# Shaping a minibinder against 7,8-dihydroneopterin aldolase

The surface covered by this binder is made up of a short helix, parts of two strands and the loops beside them. It belongs to bacterial 7,8-dihydroneopterin aldolase, an enzyme of folate synthesis.

Target sequence: MGQDKIILAGLEFYGFHGNHPAEQQLGQPFIVDLELYLDLEPAGRTDALEATVNYGQVYRLVQEIVTGRPYKLLEALAAAISDGILAGFPVDEVLVRVKKPRAPLPGSFDYAAVEIRRRRKE

Starting minibinder, 64 residues: GPKPPGSIEEVFEILKKLIKEKKEDPDELIIYMKKNYGELKKETKEIFKKYDDDYDEEIFDKYF

Co-folded model of the target and the binder:
Amino acid sequence: MGQDKIILAGLEFYGFHGNHPAEQQLGQPFIVDLELYLDLEPAGRTDALEATVNYGQVYRLVQEIVTGRPYKLLEALAAAISDGILAGFPVDEVLVRVKKPRAPLPGSFDYAAVEIRRRRKE
Amino acid sequence: GPKPPGSIEEVFEILKKLIKEKKEDPDELIIYMKKNYGELKKETKEIFKKYDDDYDEEIFDKYF
Repeated sequence: MGQDKIILAGLEFYGFHGNHPAEQQLGQPFIVDLELYLDLEPAGRTDALEATVNYGQVYRLVQEIVTGRPYKLLEALAAAISDGILAGFPVDEVLVRVKKPRAPLPGSFDYAAVEIRRRRKE
Repeated sequence: GPKPPGSIEEVFEILKKLIKEKKEDPDELIIYMKKNYGELKKETKEIFKKYDDDYDEEIFDKYF
């Protein structure tokens, strides 16, 4: 999909999501990347704030979800973020990536992550 | 809502509790500590030696 988007990348929060007791009691950092899909031509033409999405408000919503109730699955956390964004903002589609840079898996890697794409229902 | 541990001492008290409760495989706890507190290898090893009845140094060193 070659549609216009707003990108918020590297949103870091501390959380207690996970299925392991250590994750649930000690926590770890989570990094959220977002792509918000909407037609940006009107905002680019008019320079009007009301023609775009307030990504400061998007940041606060993501913060509230990630630092709120814990989820066992990254899929569930990502879905909650996606649902919140689509319900609260006039975007056509959202990509949500939730990263665990310190995931408790053996071996060397940069992070484990879940990435989902969701479209607004019509 | 939940907060990060406020000190290294609090981390180790929670780790000690997790070891004693045996709700999680010791290997999984060792990996968690490596990934989140990797600079504390010596201190973490001493806690496992003291509080894990089944402590195995070869397994600890494998995962940390």

All structures and binding effects here are computed, and only experiments could confirm them. Each design is built from, and compared with, the best so far, called the parent sequence.

## Around the target's short helix

What happens if we change lysine 23 to valine and glutamate 24 to methionine, in the loop between the binder's first two helices?

Result: Predicted binding is reduced. Val23 sits more firmly against target Pro21, and Met24 lies along His20, Pro21 and Ala22, but Glu24's hydrogen bond to the target's Ala22 backbone disappears. That loss may outweigh the added packing, though either substitution could be responsible.

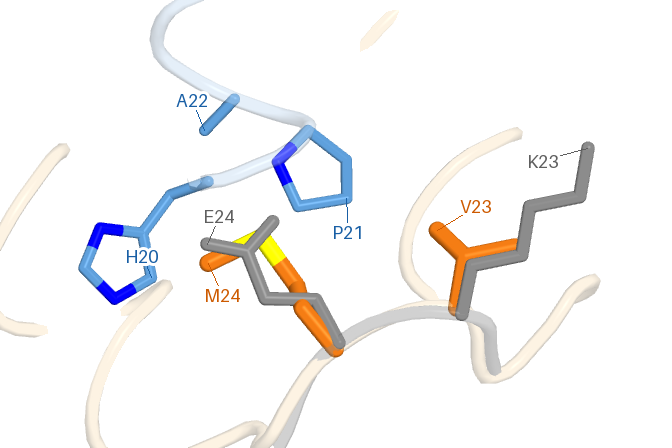
Lysine 23 to valine and glutamate 24 to methionine, old side chains gray and new ones orange, with target His20, Pro21 and Ala22 in blue. In every panel, a dashed line is a polar contact in that particular model; the discussion ignores those that don't recur across predictions.

What about glutamate 28 to isoleucine and methionine 33 to phenylalanine, in the binder's second helix?

Result: This design comes out ahead in the prediction, and both substitutions are kept. Ile28 gives up a hydrogen bond to target His20 but still rests against it and reaches Pro104. Phe33 meets target Leu26, where methionine had no lasting contact. Covering more nonpolar surface probably helps, but the two contributions cannot be separated.

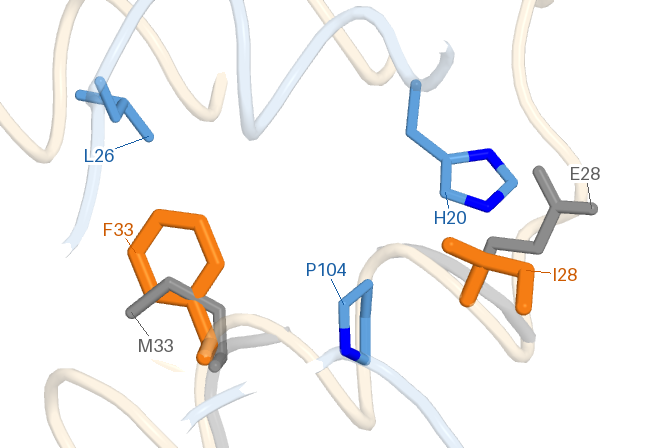
Glutamate 28 to isoleucine and methionine 33 to phenylalanine, with target His20, Leu26 and Pro104.

## The binder's loops and first helix

Does changing proline 4 to serine, in the binder's N-terminal loop, make a difference?

Result: Predicted binding is essentially unchanged, so the parent sequence stays. Position 4 moves from target Phe16 to Tyr14, and binder Pro5 picks up target Leu26, suggesting a loop with several comparable arrangements.

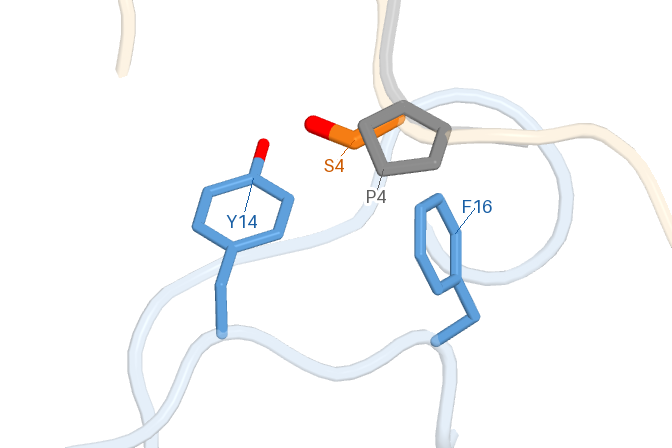
Proline 4 to serine, with target Tyr14 and Phe16.

How does glutamate 24 to leucine fare in the binder's connecting loop?

Result: It is expected to hurt. Leucine touches target His20 and Pro21 but loses both the packing and the backbone hydrogen bond at Ala22. Methionine loses that bond too, which points to a need for a polar side chain here.

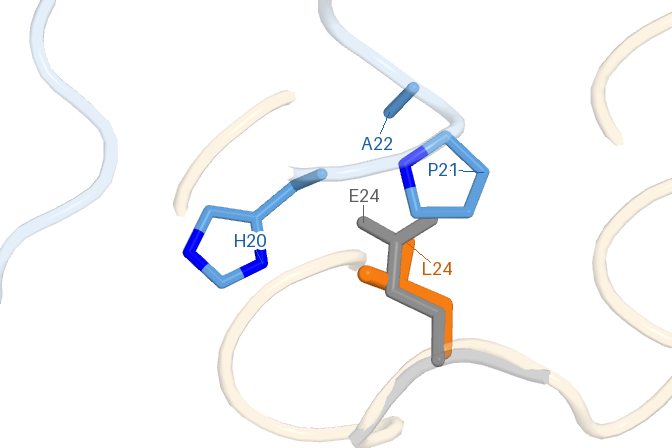
Glutamate 24 to leucine, with target His20, Pro21 and Ala22.

What if proline 4 to serine comes with lysine 16 to glutamate, in the binder's first helix?

Result: The prediction is about level, and neither is kept. Ser4 trades proline's contact with target Phe16 for a hydrogen bond from its own backbone to Tyr14. Binder position 16 has no consistent target partner with either charge.

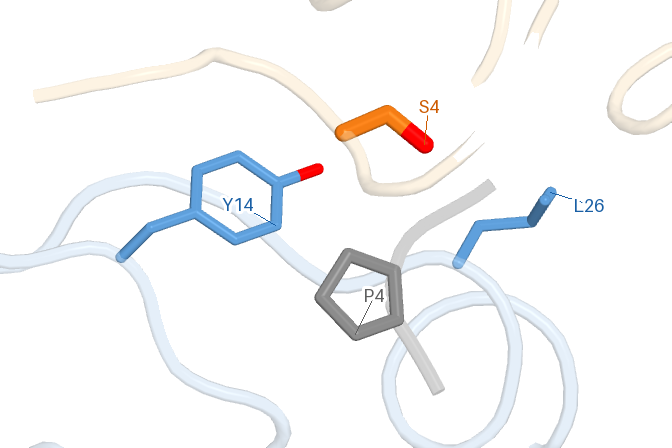
Proline 4 to serine, with the old binder overlaid on the new pose, near target Tyr14 and Leu26.

What follows from glycine 6 to tyrosine, in the binder's N-terminal loop?

Result: The modelled interface improves, and Tyr6 joins the parent sequence. Glycine makes no stable contact, whereas tyrosine lies against target Phe16 and Leu26 and hydrogen-bonds to the Gln25 backbone. Binder Pro2 also settles onto target Glu12, Phe13 and Tyr14, so replacing flexible glycine may help organize the loop.

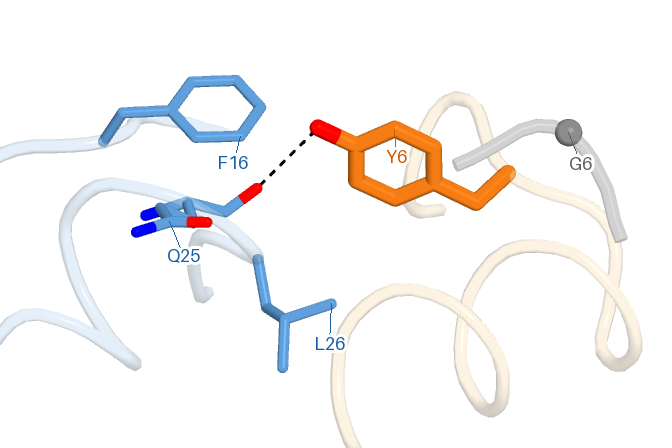
Glycine 6 to tyrosine, with target Phe16, Gln25 and Leu26.

And glutamate 13 to lysine, in the binder's first helix?

Result: Predicted binding is sharply reduced. Neither residue holds onto the target, so direct contacts do not explain this. Elsewhere, binder Pro5 and Tyr6 leave target Phe16 and binder Tyr32 leaves target Ala22, while binder Leu15 gains target Leu26. The charge reversal may shift how the binder sits.

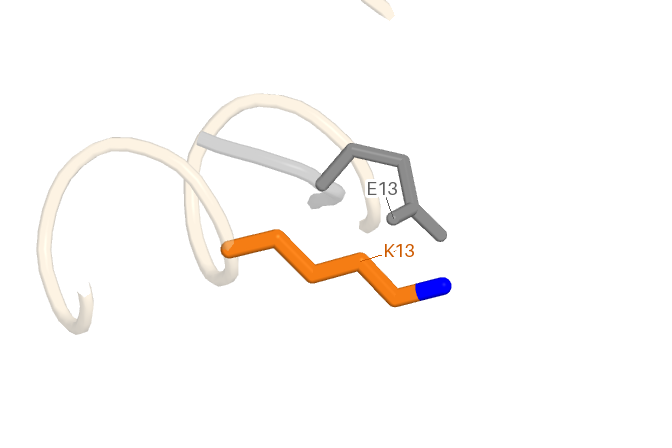
Glutamate 13 to lysine, with the old binder overlaid on the new pose and no target residue near enough to draw.

What do proline 4 to arginine and lysine 23 to tryptophan do in these two binder loops?

Result: The design comes out far behind in the prediction. Arg4 retains contact with target Tyr14 but brings a positive charge near target Arg102, and Trp23 presses on target Pro21. Despite new contacts with target Leu26 and His20, binder Pro5 and Tyr6 again lose target Phe16, and Tyr32 loses target Ala22.

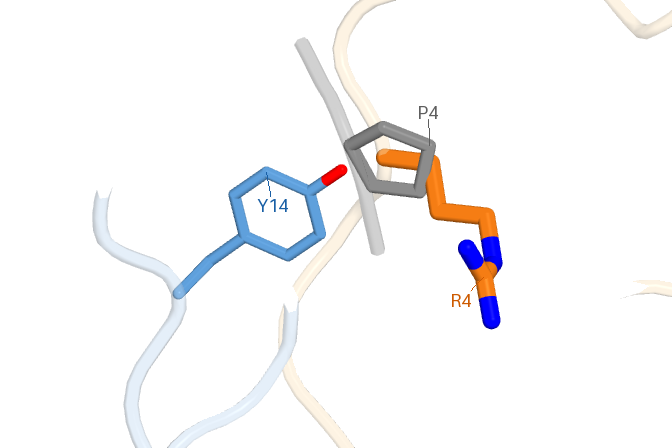
Proline 4 to arginine, with target Tyr14.

What does lysine 23 to tryptophan do alone?

Result: It is expected to reduce affinity greatly, so the previous drop need not come from arginine. Where lysine only grazes target Pro21, tryptophan spreads over His20, Pro21 and Ala22, and binder Glu24 loses its packing against Ala22. The bulky ring may crowd a useful neighbour.

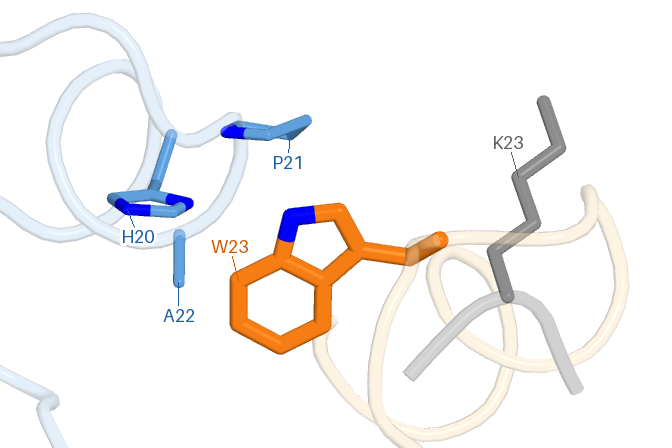
Lysine 23 to tryptophan, with the old binder overlaid on the new pose, beside target His20, Pro21 and Ala22.

## The target's Arg102 loop and aromatic patch

Suppose we change lysine 23 to leucine and, in the binder's second helix, lysine 35 to asparagine?

Result: Predicted binding is improved, and both are carried forward. Lys35 hydrogen-bonds to the target backbone at Leu105 and Gly107; Asn35 does so at Ala103 and Leu105, and its own backbone bonds to Arg102. Binder Asn36 gains a bond to the Arg102 backbone. Leu23 only brushes target Pro21 and Gln25, and binder Leu18 loses target Pro21 and Ala22. The polar network is a plausible explanation, but neither substitution is tested alone.

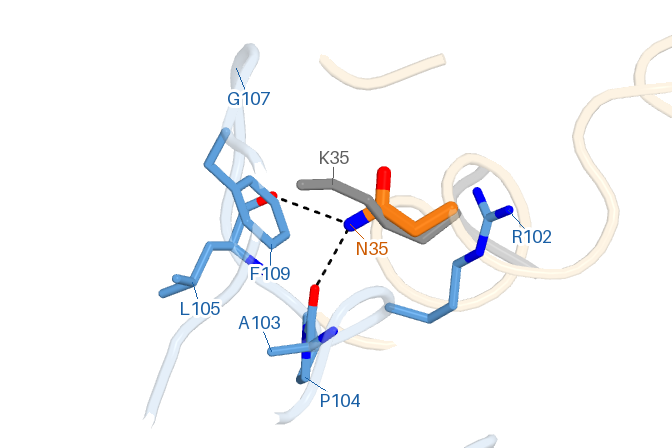
Lysine 35 to asparagine, with target Arg102, Ala103, Pro104, Leu105, Gly107 and Phe109.

How does proline 4 to serine behave in this parent sequence?

Result: Predicted binding holds about steady, and proline stays. Either residue touches target Tyr14. Binder Tyr6 loses target Gln25 and Leu26, perhaps offset by binder Val11 reaching Leu26.

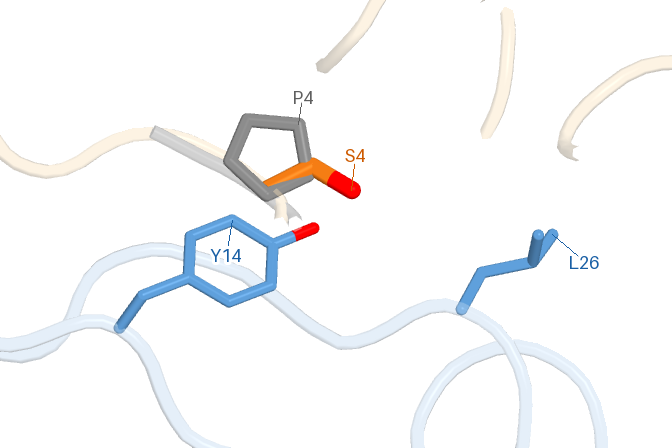
Proline 4 to serine, with target Tyr14 and Leu26.

What about tyrosine 6 to isoleucine, in the same binder loop?

Result: Little change in affinity is expected, and tyrosine stays. Ile6 merely skims target Leu26, without tyrosine's Phe16 contact or Gln25 bond, while binder Val11 and Leu18 gain target Leu26 and Ala22, respectively. Tyrosine's particular contacts therefore seem replaceable; either residue may restrain the loop more than glycine does.

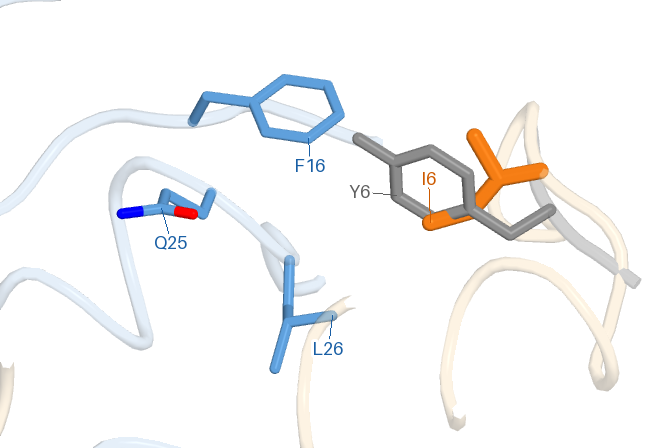
Tyrosine 6 to isoleucine, with target Phe16, Gln25 and Leu26.

## The binder's second helix and nearby loops

What comes of leucine 29 to glycine in the binder's second helix, with tyrosine 37 to phenylalanine just beyond it?

Result: The modelled interface deteriorates badly. These positions lose only faint contacts with target Ala22 and Tyr14, respectively. However, binder Pro5 and Tyr6 leave target Phe16 and Glu24 stops packing against target Ala22, even as binder Leu15 and Leu18 gain contacts. Glycine may destabilize the helix, although the missing hydroxyl at 37 could also matter.

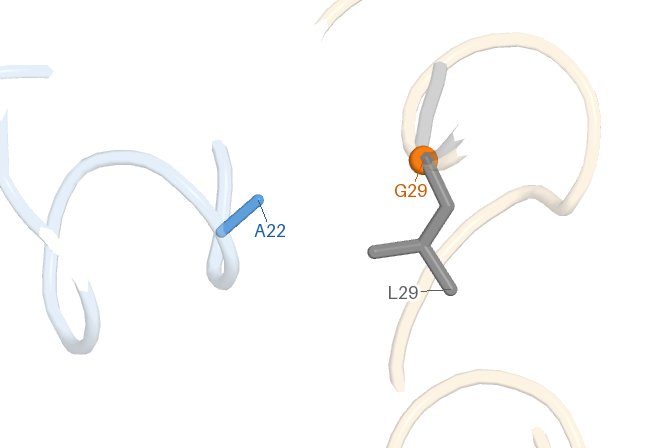
Leucine 29 to glycine, with target Ala22.

How do tyrosine 32 to leucine and asparagine 35 to methionine fare on that helix?

Result: Together they are expected to hurt. Leu32 keeps target Ala22 and adds Glu23, but loses Leu26 and the hydrogen bond to the Gly27 backbone. Met35 lies against target Arg102 and Phe109 but forfeits the bonds to Ala103 and Leu105. Nonpolar contact seems a poor exchange for these backbone hydrogen bonds.

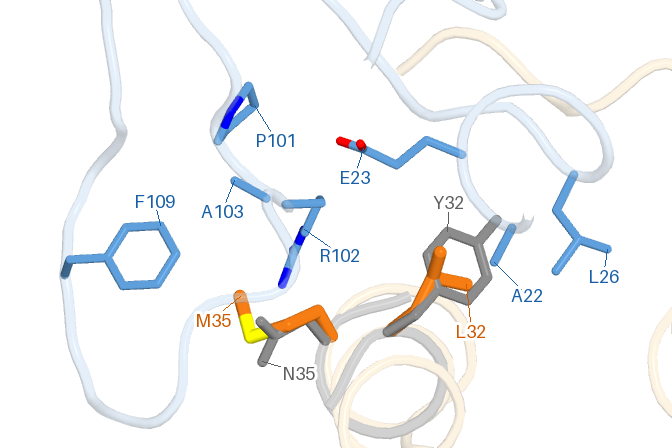
Tyrosine 32 to leucine and asparagine 35 to methionine, with target residues including Ala22, Glu23, Leu26, Arg102 and Phe109.

What if we change the binder's tyrosine 32 to proline?

Result: The design falls far behind in the prediction. No reliable bound arrangement emerges, so new contacts cannot be described. Proline lacks tyrosine's aromatic ring and hydroxyl, and probably disrupts the helix as well.

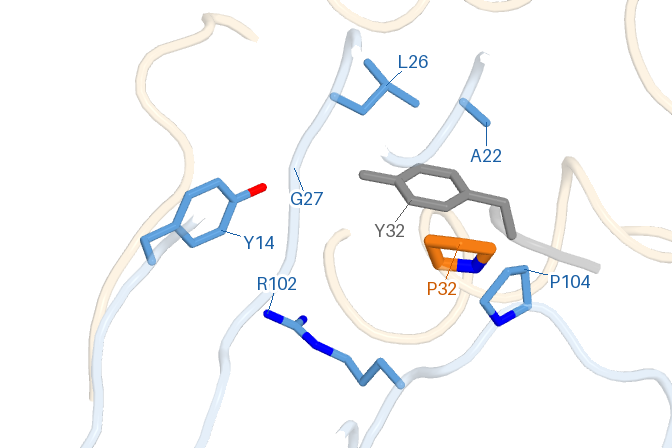
Tyrosine 32 to proline, with target residues including Ala22, Leu26 and Gly27.

What happens with proline 4 to tryptophan plus tyrosine 6 to isoleucine, near the binder's N-terminus?

Result: Predicted binding is reduced. Trp4 keeps target Tyr14 and adds Pro29, but binder Pro2 loses Tyr14. Ile6 retains only target Leu26, and binder Val11 and Leu18 gain contacts as before. Since Ile6 alone is about neutral, tryptophan is the likelier cause, at least in this pairing.

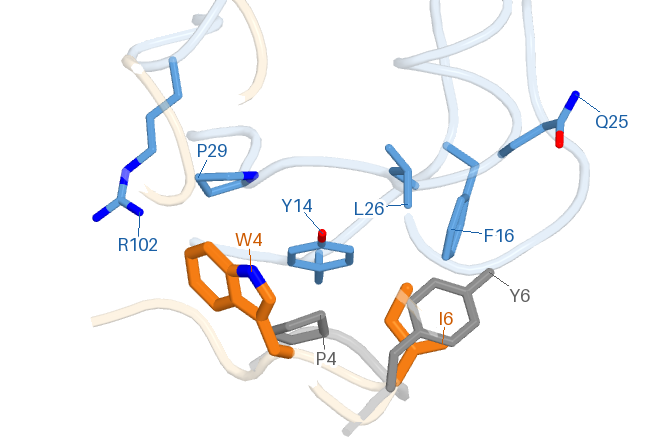
Proline 4 to tryptophan and tyrosine 6 to isoleucine, with target residues including Tyr14, Phe16, Leu26 and Pro29.

And asparagine 36 to glutamine with tyrosine 37 to alanine, where the binder's second helix ends?

Result: A large loss of affinity is expected. Gln36 still hydrogen-bonds to target Arg102, but without asparagine's backbone bond and packing, and Ala37 loses a light touch on target Tyr14. The binder's first helix gains contacts, while Pro5 and Tyr6 leave target Phe16 and Ile28 leaves target His20. Either substitution could drive this shift.

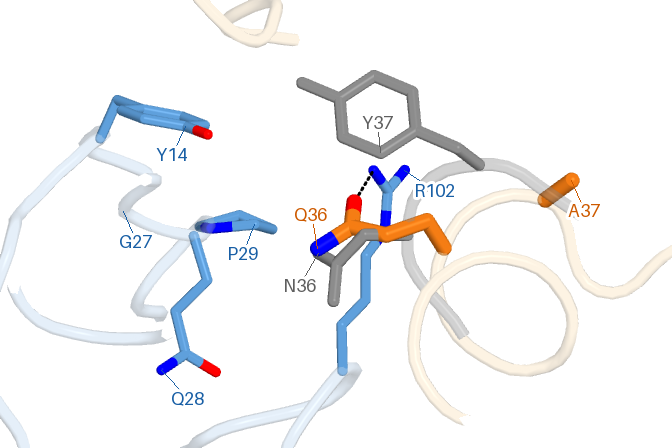
Asparagine 36 to glutamine and tyrosine 37 to alanine, with target Tyr14, Gly27, Gln28, Pro29 and Arg102.

How does leucine 29 to lysine fare in the binder's second helix?

Result: It comes out far behind in the prediction, with no dependable placement on the target. Leu29 hardly reaches target Ala22, yet both designs replacing it suffer, suggesting that it supports the binder's own fold.

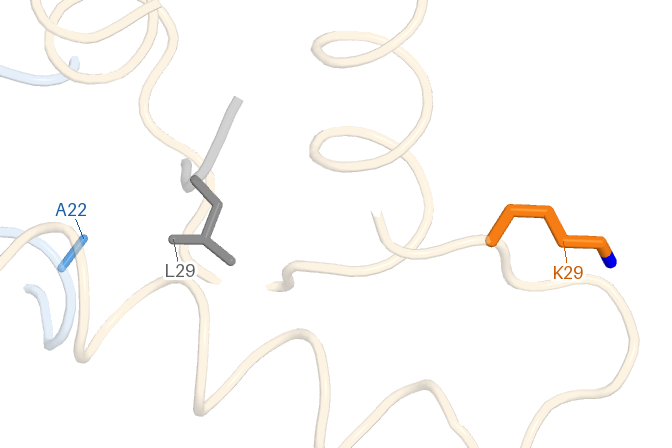
Leucine 29 to lysine, with the variant overlaid on the earlier pose, near target Ala22.

## The whole interface

The best design combines glycine 6 to tyrosine, lysine 23 to leucine, glutamate 28 to isoleucine, methionine 33 to phenylalanine and lysine 35 to asparagine. It comes out far ahead of the start in the prediction, with a confidently modelled interface.

Final sequence: GPKPPYSIEEVFEILKKLIKEKLEDPDILIIYFKNNYGELKKETKEIFKKYDDDYDEEIFDKYF

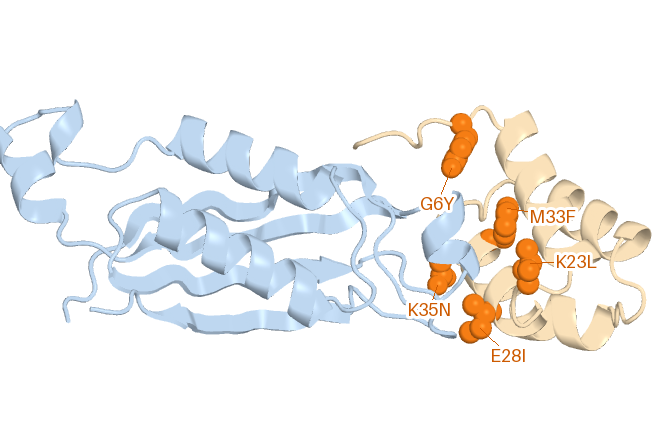
The final complex, with the target pale blue, the binder pale orange and side chains that differ from the start as orange spheres.

The predictions favor nonpolar packing combined with hydrogen bonds to the target's exposed backbone. Binder Ile28 and Ile31 cover target His20 and the stretch from Pro104 to Pro106, while binder Ile14, Tyr32 and Phe33 surround target Leu26. Binder Glu24, Tyr32, Asn35 and Asn36 supply polar groups for the target backbone at Ala22, Gly27 and the Arg102 loop. Near target Tyr14 and Phe16, binder position 6 accepts tyrosine or isoleucine, and position 4 proline or serine.

The predictions disfavor nonpolar replacements for binder Glu24, tryptophan at 23, lysine at 13 or 29, and proline at 32. With less certainty, paired substitutions also argue against bulky residues at 4, glycine at 29, stripping the polar groups from 32 and 35, and disturbing Asn36 or Tyr37.